Recognition of a terminase-related DNA-binding protein by a nanobody

The target is a terminase gpP N-terminus-related DNA-binding protein from Actinomycetes, and the chain shown may be only one domain of it. Terminases are the enzymes that phages use to cut and package their DNA. Residues are numbered sequentially along each chain shown, not by an antibody scheme.

Target sequence: MNVSYSREQRREALKVYRRTGSVTKTILLLGYPGRWTLHKWIREAGKPVSKPKRAQRLTHYPFKTKLSAVEMFSKGARPGQIASQLGLRSPMSVYSWVERYRQEGEWGLMSRKERG

The binder is a nanobody of 122 residues, a single antibody domain that reads its target through three loops, CDR1 to CDR3, with some help from the framework.

Starting binder sequence: QVQLVESGGGVVQAGGSLRLSCAASGSFFFAHVEAWYRQAPGNVRRLVAAISVIFGTTNYEDSVRGRFTISRDNAENTVSLQMNSLKPEDTAIYYCNVRYHDMYYDGNGDSWGQGTQVTVSS

Structure prediction before any mutation:
């Protein structure tokens, strides 16, 4: 499936990236583009960017890891920093867990199996 | 995984309005970004509007800004596109797109609807 973005959309994405310093946060703020595309645009603009992580198997993190991520976030750590420290494949998980925690507390971090 | 069903398309006169809806269903996921794309005949899909579930921010393609409004109903897991002041150039198949976190496997997913036709006659 082919998706295309305008020059204006690309320009805006790079502007937001300059402000945030984060591929993940930029995508979450704008709602576009995909990770691969944004990494490509950053490289084409001559800016340094971390290599995108390889396409991965799905990862199941234990509850304690998710809770640690939320606690680190509450103390001001950035999601990229949290992902690096906890060995997460993507900072996107941290954003999701933080929001679930806001909605449901620790219960929102448990799988259906962990909840019983 | 996440299943999307669009509705609300149809035929309308230029200057008219339509409201598209997209219902998302599936177990144990969290939507990050919800969007509408469109594809005119012979063209690729292009972003029309996006909304960030986490930050609440919206973005629009320049040609629809001020005419289209994307909104979300968190309780129903639906995203809508209100389309006002429609022009023949808006004729396209409109697709709902949801990017999400699979809370069971802690992975990212990307789902598309089947599309709904919007035709704007002169």
């Amino acid at each position: 499936m082919n998706v295309s973005y305008s020059r204006e959309q690309r320009r805006e994405a790079l502007k937001v990236y300059r402000r945030t310093g984060s591929v993940t946060k930029t995508i979450l703020l704008l709602g576009y583009p995909g990770r691969w595309t944004l990494h490509k645009w950053i490289r084409e603009a001559g800016k340094p960017v971390s290599k995108p992580k390889r396409a991965q198997r799905l990862t199941h993190y234990p509850f304690k890891t998710k809770l640690s991520a939320v606690e680190m976030f509450s103390k001001g750590a950035r999601p990229g920093q949290i992902a690096s420290q906890l060995g997460l494949r993507s900072p996107m998980s941290v954003y999701s867990w933080v929001e679930r925690y806001r909605q449901e507390g620790e219960w929102g971090l448990m799988s259906r199996k962990e909840r019983g | 995984q996440v299943q999307l069903v669009e509705s609300g398309g149809g035929v309308v006169q230029a200057g008219g309005s339509l409201r598209l809806s997209c219902a998302a269903s599936g177990s144990f996921f969290f939507a990050h970004v919800e969007a509408w794309y469109r594809q005119a005949p012979g063209n690729v899909r292009r972003l029309v509007a996006a909304i960030s579930v986490i930050f609440g921010t919206t973005n629009y393609e320049d040609s629809v800004r001020g005419r289209f409004t994307i909104s979300r109903d968190n309780a129903e897991n639906t995203v809508s596109l209100q389309m006002n002041s429609l022009k023949p150039e808006d004729t396209a198949i409109y697709y709902c797109n949801v990017r999400y976190h699979d809370m069971y496997y802690d992975g990212n997913g990307d789902s598309w609807g089947q599309g709904t036709q919007v035709t704007v006659s002169s």

The structures and the outcomes here are all computed, not measured, and either may be mistaken.

The site combines the target's N-terminal strand (Asn2 to Ser4), a greasy helix end (Ile27 to Leu30) with the loop after it, a loop around Tyr61, and a helix from Met92 to Gln103 that mixes aromatic and charged residues. In the starting model, the binder's framework lies along the strand, CDR2 covers the helix end, and CDR1 and CDR3 share the mixed helix. Each variant below was built on the running best, the most favorable design up to that point.

The first variant carried Val53Ala, in CDR2. Annotation for Val53Ala: strongly affinity-reducing, by prediction, so the starting design remained the running best. Val53 had no steady target contact, and Ala53 only grazed Pro79 and Tyr95. The modelled pose moved, however, and the binder's Phe55 lost Lys25 and Tyr95. Alanine is smaller than valine, which may have loosened the loop, but the contacts do not show why the effect was so large.

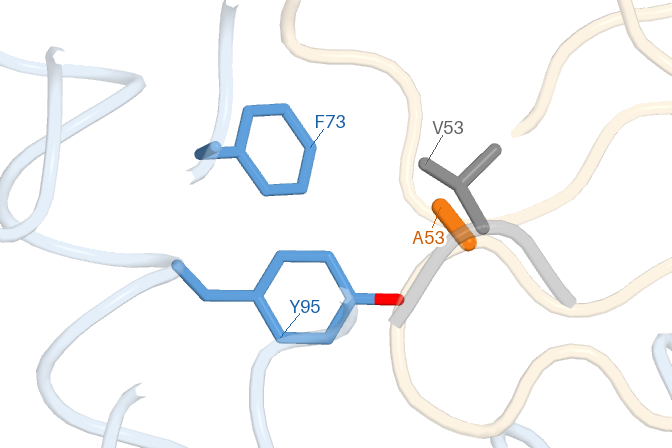
Close-up of Val53Ala near target residues Phe73 and Tyr95, with the old binder laid onto the new pose; the old side chain is gray, the new one orange and the target blue. These views use one predicted model apiece and draw its polar contacts as dashes; the text follows the consensus of the predictions, so the two can differ.

Next came Thr57Leu, at the far end of CDR2. Computationally, the binder carrying Thr57Leu bound far less favorably than the running best, and the swap was dropped. The side chain of Thr57 had hydrogen-bonded to the backbone of the target's Leu29. Leucine cannot make such a bond, which probably contributed to the loss; the model offered no trustworthy placement for the new binder.

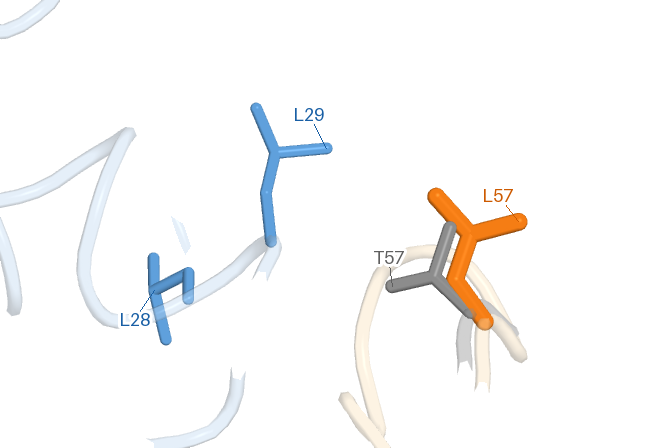
Close-up of Thr57Leu near target residues Leu28 and Leu29, with the variant laid onto the earlier design's pose.

Ala31Val placed a larger aliphatic side chain in CDR1. Ala31Val is worth a look, because it improves predicted binding to the target, and it became part of the running best. Neither side chain had a steady contact of its own. Nearby, the binder's Phe28 gained Arg100 and Met110, and the backbone of Phe29 hydrogen-bonded to Arg100, while the binder's Asp106 lost Trp97. The bulkier valine may favor a helpful loop shape, though the contacts do not prove it.

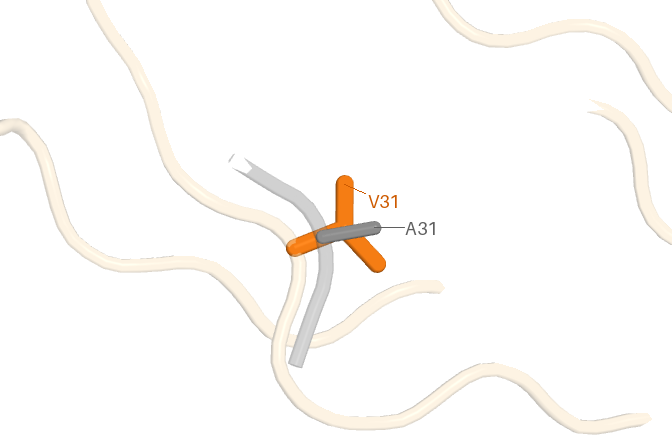
Close-up of Ala31Val, where no target residue lies close enough to be drawn.

Tyr105Met changed a CDR3 residue. In the presence of Tyr105Met, predicted binding to the target appears about unaffected, and the running best kept its tyrosine. Tyr105 had rested on Leu58 and paired backbone to backbone with Thr59. Met105 touched Thr59 but lost that listed pairing. Both side chains are sizeable and largely nonpolar, which may be why the exchange cost so little.

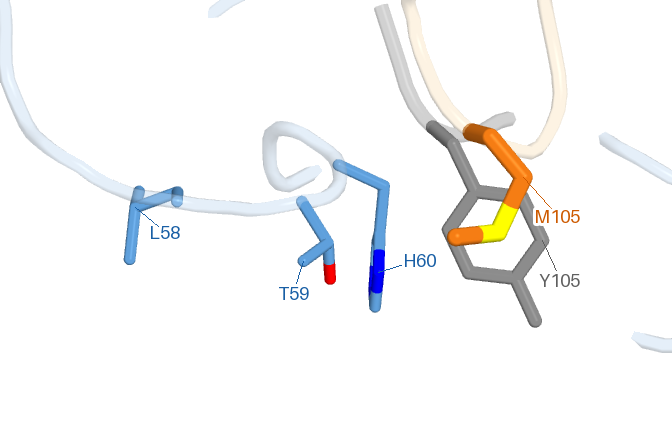
Close-up of Tyr105Met near target residues Leu58, Thr59 and His60.

Four swaps were then made together: Asn59Ile in CDR2, and Arg99Tyr, Met103Arg and Asp106Trp in CDR3. The outcome of this set for predicted engagement of the target was a large loss, and none was carried forward. Asn59 and Arg99 had used their side chains to hydrogen-bond to the backbones of Leu30 and Pro33, Met103 had touched Arg100, and Asp106 had bonded to Ser93. No reliable pose emerged. Losing several polar groups at once may have hurt, but the set cannot show which swap mattered.

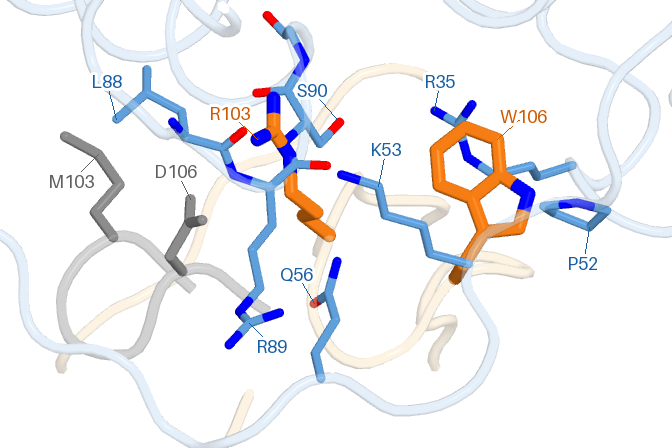
Close-up of Asp106Trp and Met103Arg near target residues Arg35, Pro52, Lys53, Gln56, Leu88, Arg89, Ser90 and Pro91, with the variant laid onto the earlier design's pose.

The next variant combined Phe28Pro and Phe30Gln in CDR1 with His101Asp and Tyr104Val in CDR3. Annotation for the combination: affinity-reducing, by prediction, and the running best stood. Phe28 had covered Arg100 and Leu109 to Ser111, and Phe30 had covered Ser96 and Glu99; their replacements touched nothing steadily. Asp101 gave up Ser93, Ser96 and Trp97 for a glancing approach to Arg35, while Val104 moved to Arg35 and Trp36 as the whole pose shifted. The loss of two aromatic contacts is a likely factor, though the four effects cannot be separated.

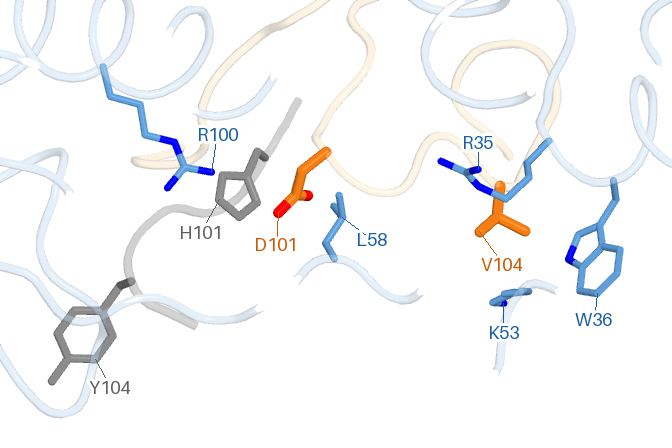
Close-up of Tyr104Val and His101Asp near target residues Arg35, Trp36, Lys53, Leu58 and Arg100, with the old binder laid onto the new pose.

Ile54Val trimmed one carbon from a CDR2 side chain. Computationally, the binder carrying Ile54Val bound comparably to the running best, which was left as it was. Ile54 had touched Leu28, Tyr95 and Glu99; Val54 kept only Leu28. Valine is still greasy, and that may be enough beside the leucine.

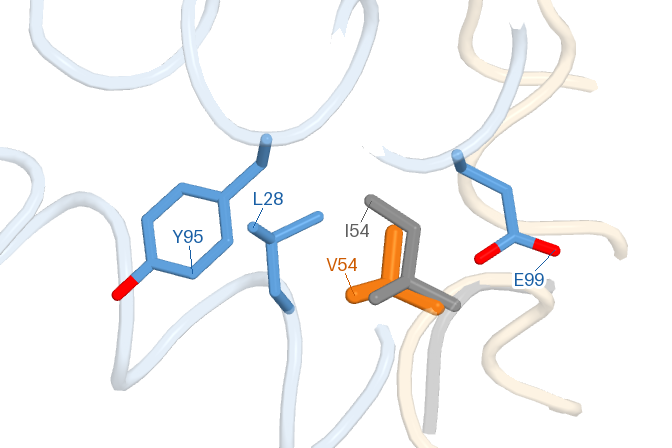
Close-up of Ile54Val near target residues Leu28, Tyr95 and Glu99.

Phe28Gln exchanged an aromatic ring in CDR1 for a polar chain. Phe28Gln is worth a look, because it barely moves predicted binding to the target; the running best retained Phe28. The ring had lain over Arg100, Leu109, Met110 and Ser111, whereas Gln28 only brushed Arg112, and the backbone bond from Phe29 to Arg100 was lost. This edge of the site may be exposed enough to accept a polar group.

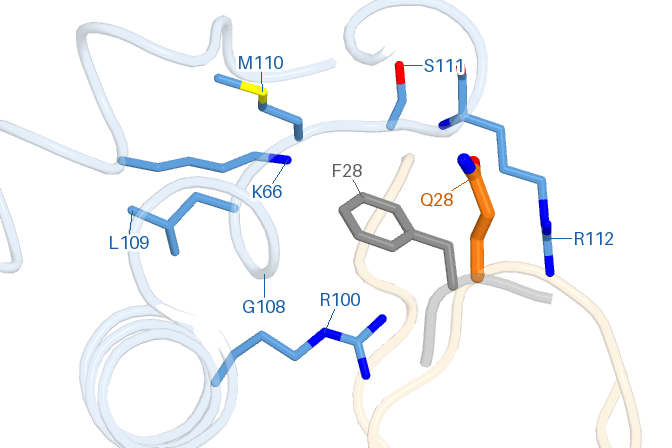
Close-up of Phe28Gln near target residues Lys66, Arg100, Gly108, Leu109, Met110, Ser111 and Arg112.

Gly107Lys added a long, positively charged side chain to CDR3. In the presence of Gly107Lys, predicted binding to the target appears diminished, and the glycine stayed. Gly107 had made no steady contact. Lys107 reached only the fringe of Gln56 and Arg89, and the binder's Phe28 exchanged Arg100 and Met110 for Arg112. Bringing a positive charge near Arg89 is a plausible cost.

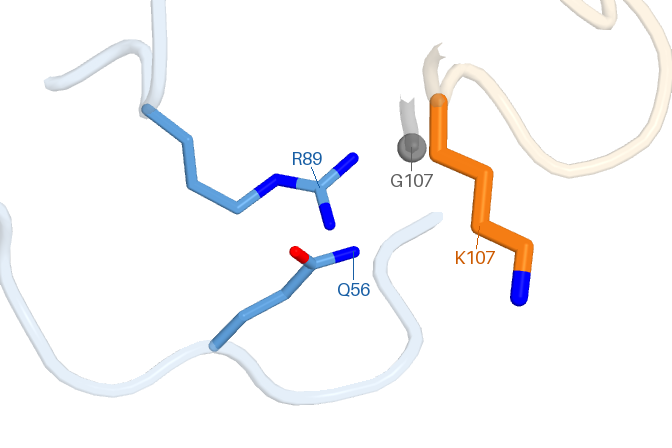
Close-up of Gly107Lys near target residues Gln56 and Arg89.

Tyr104Asp, also in CDR3, put a negative charge in place of an aromatic ring. The outcome of Tyr104Asp for predicted engagement of the target was an improvement, and the running best now carried it beside Ala31Val. Tyr104 had touched His60 and Ser111, with a backbone hydrogen bond to His60. Asp104 instead formed a salt bridge with Arg112 and a side-chain hydrogen bond to that residue's backbone. Opposite charges meeting here probably explain much of the gain.

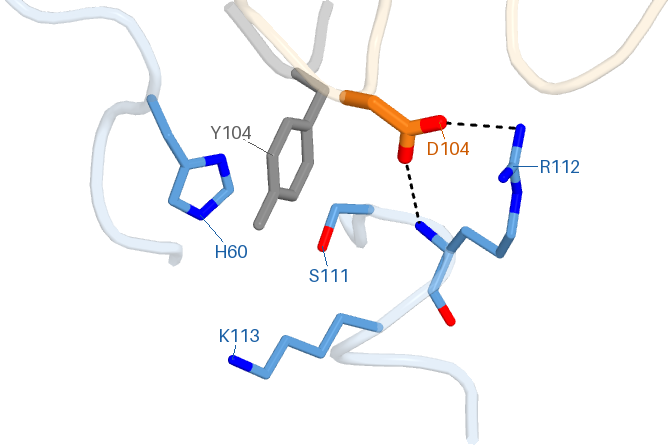
Close-up of Tyr104Asp near target residues His60, Ser111, Arg112 and Lys113.

Met103Ile replaced a flexible CDR3 side chain with a branched one. Annotation for Met103Ile: about affinity-neutral, by prediction, and methionine remained. Met103 had touched Arg100 and Leu109; Ile103 held Arg100 alone, while the binder's His101 lost Trp97. Both residues are nonpolar and similar in bulk, which fits the small effect.

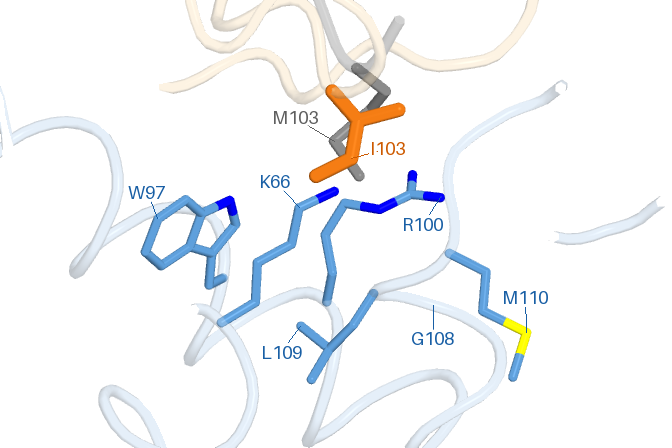
Close-up of Met103Ile near target residues Lys66, Trp97, Arg100, Gly108, Leu109 and Met110.

Ile54Val was then made again, now on a binder carrying Asp104. Computationally, this binder bound comparably to the running best, which did not change. Ile54 had touched Leu28 and Tyr95, and this time Val54 kept Tyr95 rather than Leu28. A small aliphatic group seems able to use either neighbor.

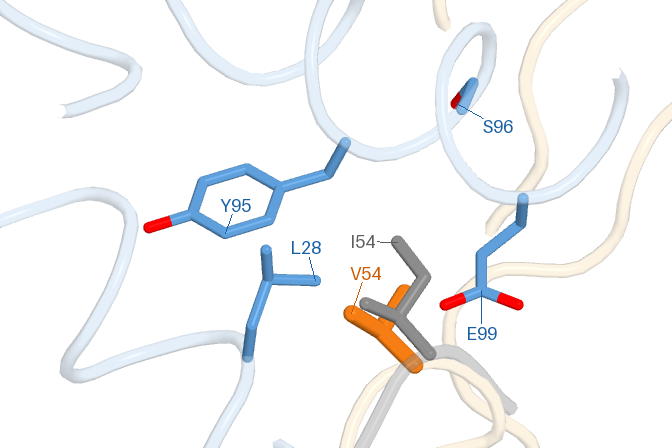
Close-up of Ile54Val near target residues Leu28, Tyr95, Ser96 and Glu99.

Gly56Ser added a small hydroxyl group in CDR2. Gly56Ser is worth a look, because it hardly moves predicted binding to the target, and the running best kept Gly56. Neither residue had a steady contact with the target, so a small effect is unsurprising.

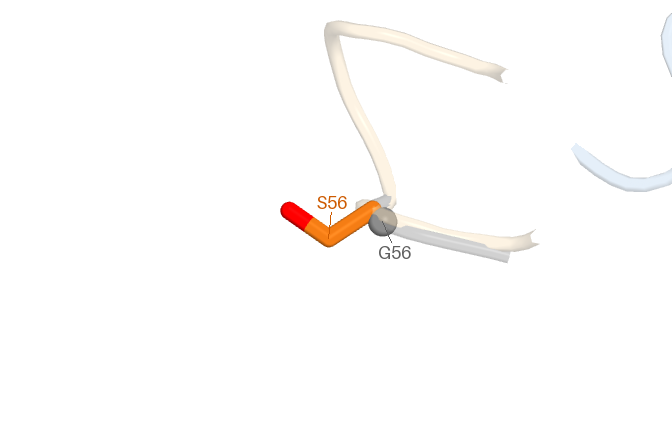
Close-up of Gly56Ser, where no target residue lies close enough to be drawn.

Arg99Phe replaced a charged CDR3 side chain with an aromatic one. In the presence of Arg99Phe, predicted binding to the target appears greatly diminished, and arginine was retained. Arg99 had used its side chain to hydrogen-bond to the backbone of Pro33. Phenylalanine cannot do that, a likely part of the loss, and the model could not settle the variant in a dependable pose.

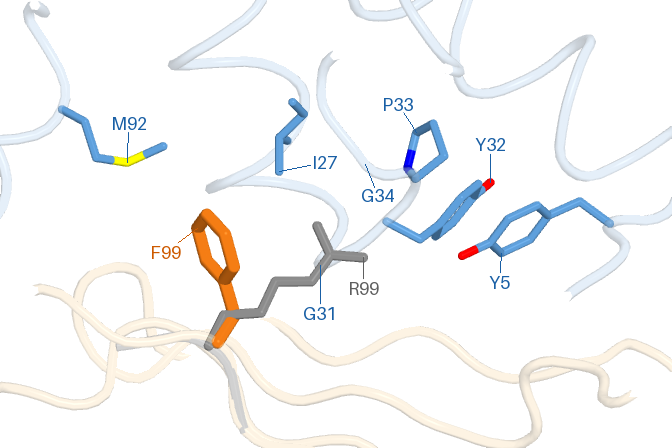
Close-up of Arg99Phe near target residues Tyr5, Ile27, Gly31, Tyr32, Pro33, Gly34 and Met92, with the variant laid onto the earlier design's pose.

Another set joined Phe29Tyr in CDR1, Ser52Gly and Asn59Asp in CDR2, and Met103Asn in CDR3. The outcome of this set for predicted engagement of the target was a large loss, and all four were discarded. Ser52 and Asn59 had hydrogen-bonded through their side chains to the backbones of Leu28 and Leu30, Met103 had touched Arg100 and Leu109, and Phe29 had only skimmed Arg100. The binder no longer had a credible pose. Glycine has no side chain to replace serine's bond, but the damage cannot be pinned on that swap alone.

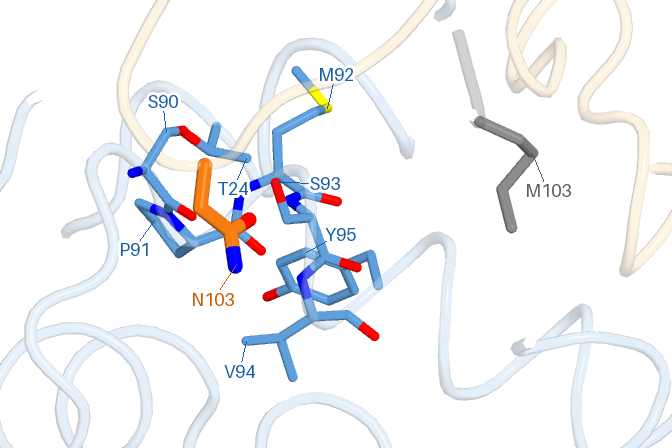
Close-up of Met103Asn near target residues Thr24, Ser90, Pro91, Met92, Ser93, Val94 and Tyr95, with the variant laid onto the earlier design's pose.

Phe28Asp tested a negative charge in CDR1. Annotation for Phe28Asp: about affinity-neutral, by prediction, so Phe28 stayed. The ring had touched Ser111, Arg112 and Arg115; Asp28 formed a salt bridge with Arg100 instead, while the binder's Phe30 lost Arg100 and His101 lost Trp97. The new charge pairing may roughly have paid for the lost contacts.

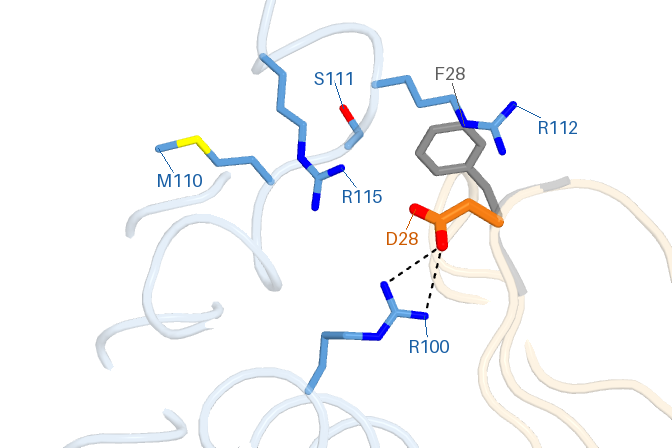
Close-up of Phe28Asp near target residues Arg100, Met110, Ser111, Arg112 and Arg115.

Phe30Leu in CDR1 was joined with Ser52Thr, Ile54Tyr and Phe55Leu in CDR2. Computationally, the binder carrying these four swaps bound far less favorably than the running best, and none was kept. Leu30 held the same neighbors as Phe30: Ser96, Glu99 and Arg100. In CDR2, Thr52 lost the side-chain bond to Leu28's backbone, Tyr54 lost Leu28, Leu55 kept only Leu29 of four neighbors, and the unchanged Thr57 lost its bond to Leu29. Fewer polar bonds over the helix end may explain the drop, but no single swap can be blamed.

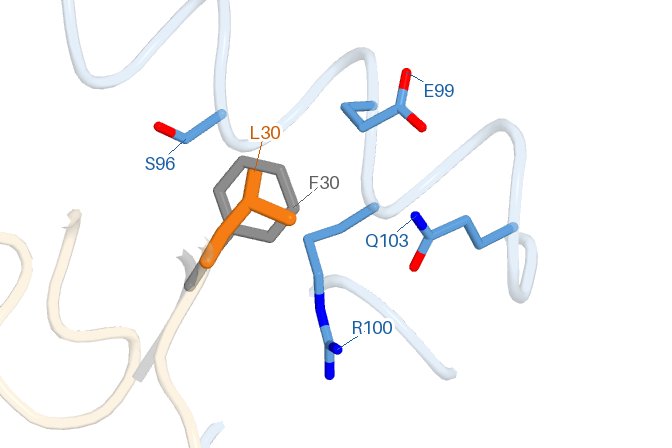
Close-up of Phe30Leu near target residues Ser96, Glu99, Arg100 and Gln103.

His32Leu and Val33Ile in CDR1 were combined with Val53Ala and Phe55Tyr in CDR2. The combination is worth a look, because it improves predicted binding to the target, and all four swaps entered the running best. Leu32 kept Leu28 and Met92, Ile33 added Ile27 to Leu28 and Gly31, and Tyr55 kept Leu28, Leu29 and Tyr95 but gave up Lys25. Ala53 still made no steady contact. More greasy surface against the helix end may have helped, though the gain belongs to the group. Val53Ala had looked harmful alone in the starting design, so its effect may depend on its surroundings.

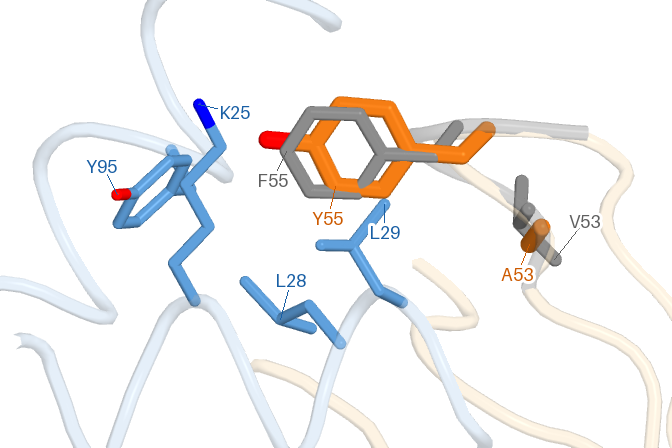
Close-up of Phe55Tyr and Val53Ala near target residues Lys25, Leu28, Leu29 and Tyr95.

That binder is the overall best, predicted to bind far better than the starting design. It carries Ala31Val, His32Leu, Val33Ile, Val53Ala, Phe55Tyr and Tyr104Asp.

Final binder sequence: QVQLVESGGGVVQAGGSLRLSCAASGSFFFVLIEAWYRQAPGNVRRLVAAISAIYGTTNYEDSVRGRFTISRDNAENTVSLQMNSLKPEDTAIYYCNVRYHDMDYDGNGDSWGQGTQVTVSS

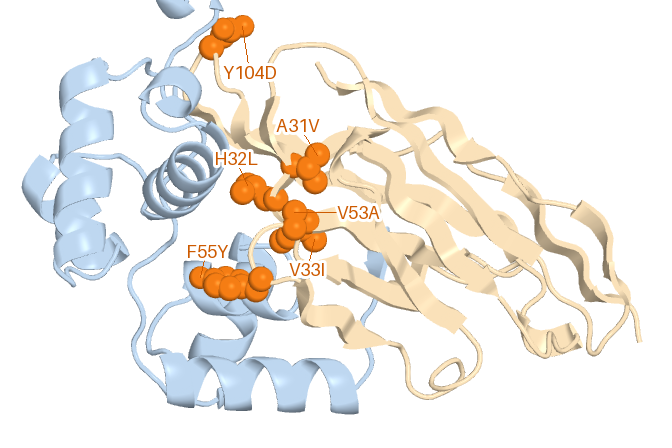
The whole final complex, with the target in pale blue, the binder in pale orange and the side chains that differ from the start as orange spheres.

What this target wants, as far as the predictions go, is a greasy surface over its helix end, framed by polar side chains that bond to its backbone. At binder positions 32 and 33 they favor leucine and isoleucine, and at 55 tyrosine, though these were tested only together. Position 54 accepts isoleucine or valine. Thr57 and Arg99 look hard to replace: each bonds to the target's backbone, and a greasy substitute cost a great deal. Ser52 and Asn59 bond similarly and are best kept, although their swaps were tried only in groups. At position 104, aspartate facing Arg112 is the clearest gain from charge, while a lysine at 107, near Arg89, is best avoided. Position 28 tolerates phenylalanine, glutamine or aspartate, position 103 methionine or isoleucine, and position 105 tyrosine or methionine. Position 31 favors valine without touching the target, and position 53 gave opposite results in different settings, so residues beyond direct contact deserve testing in the binder where they will be used.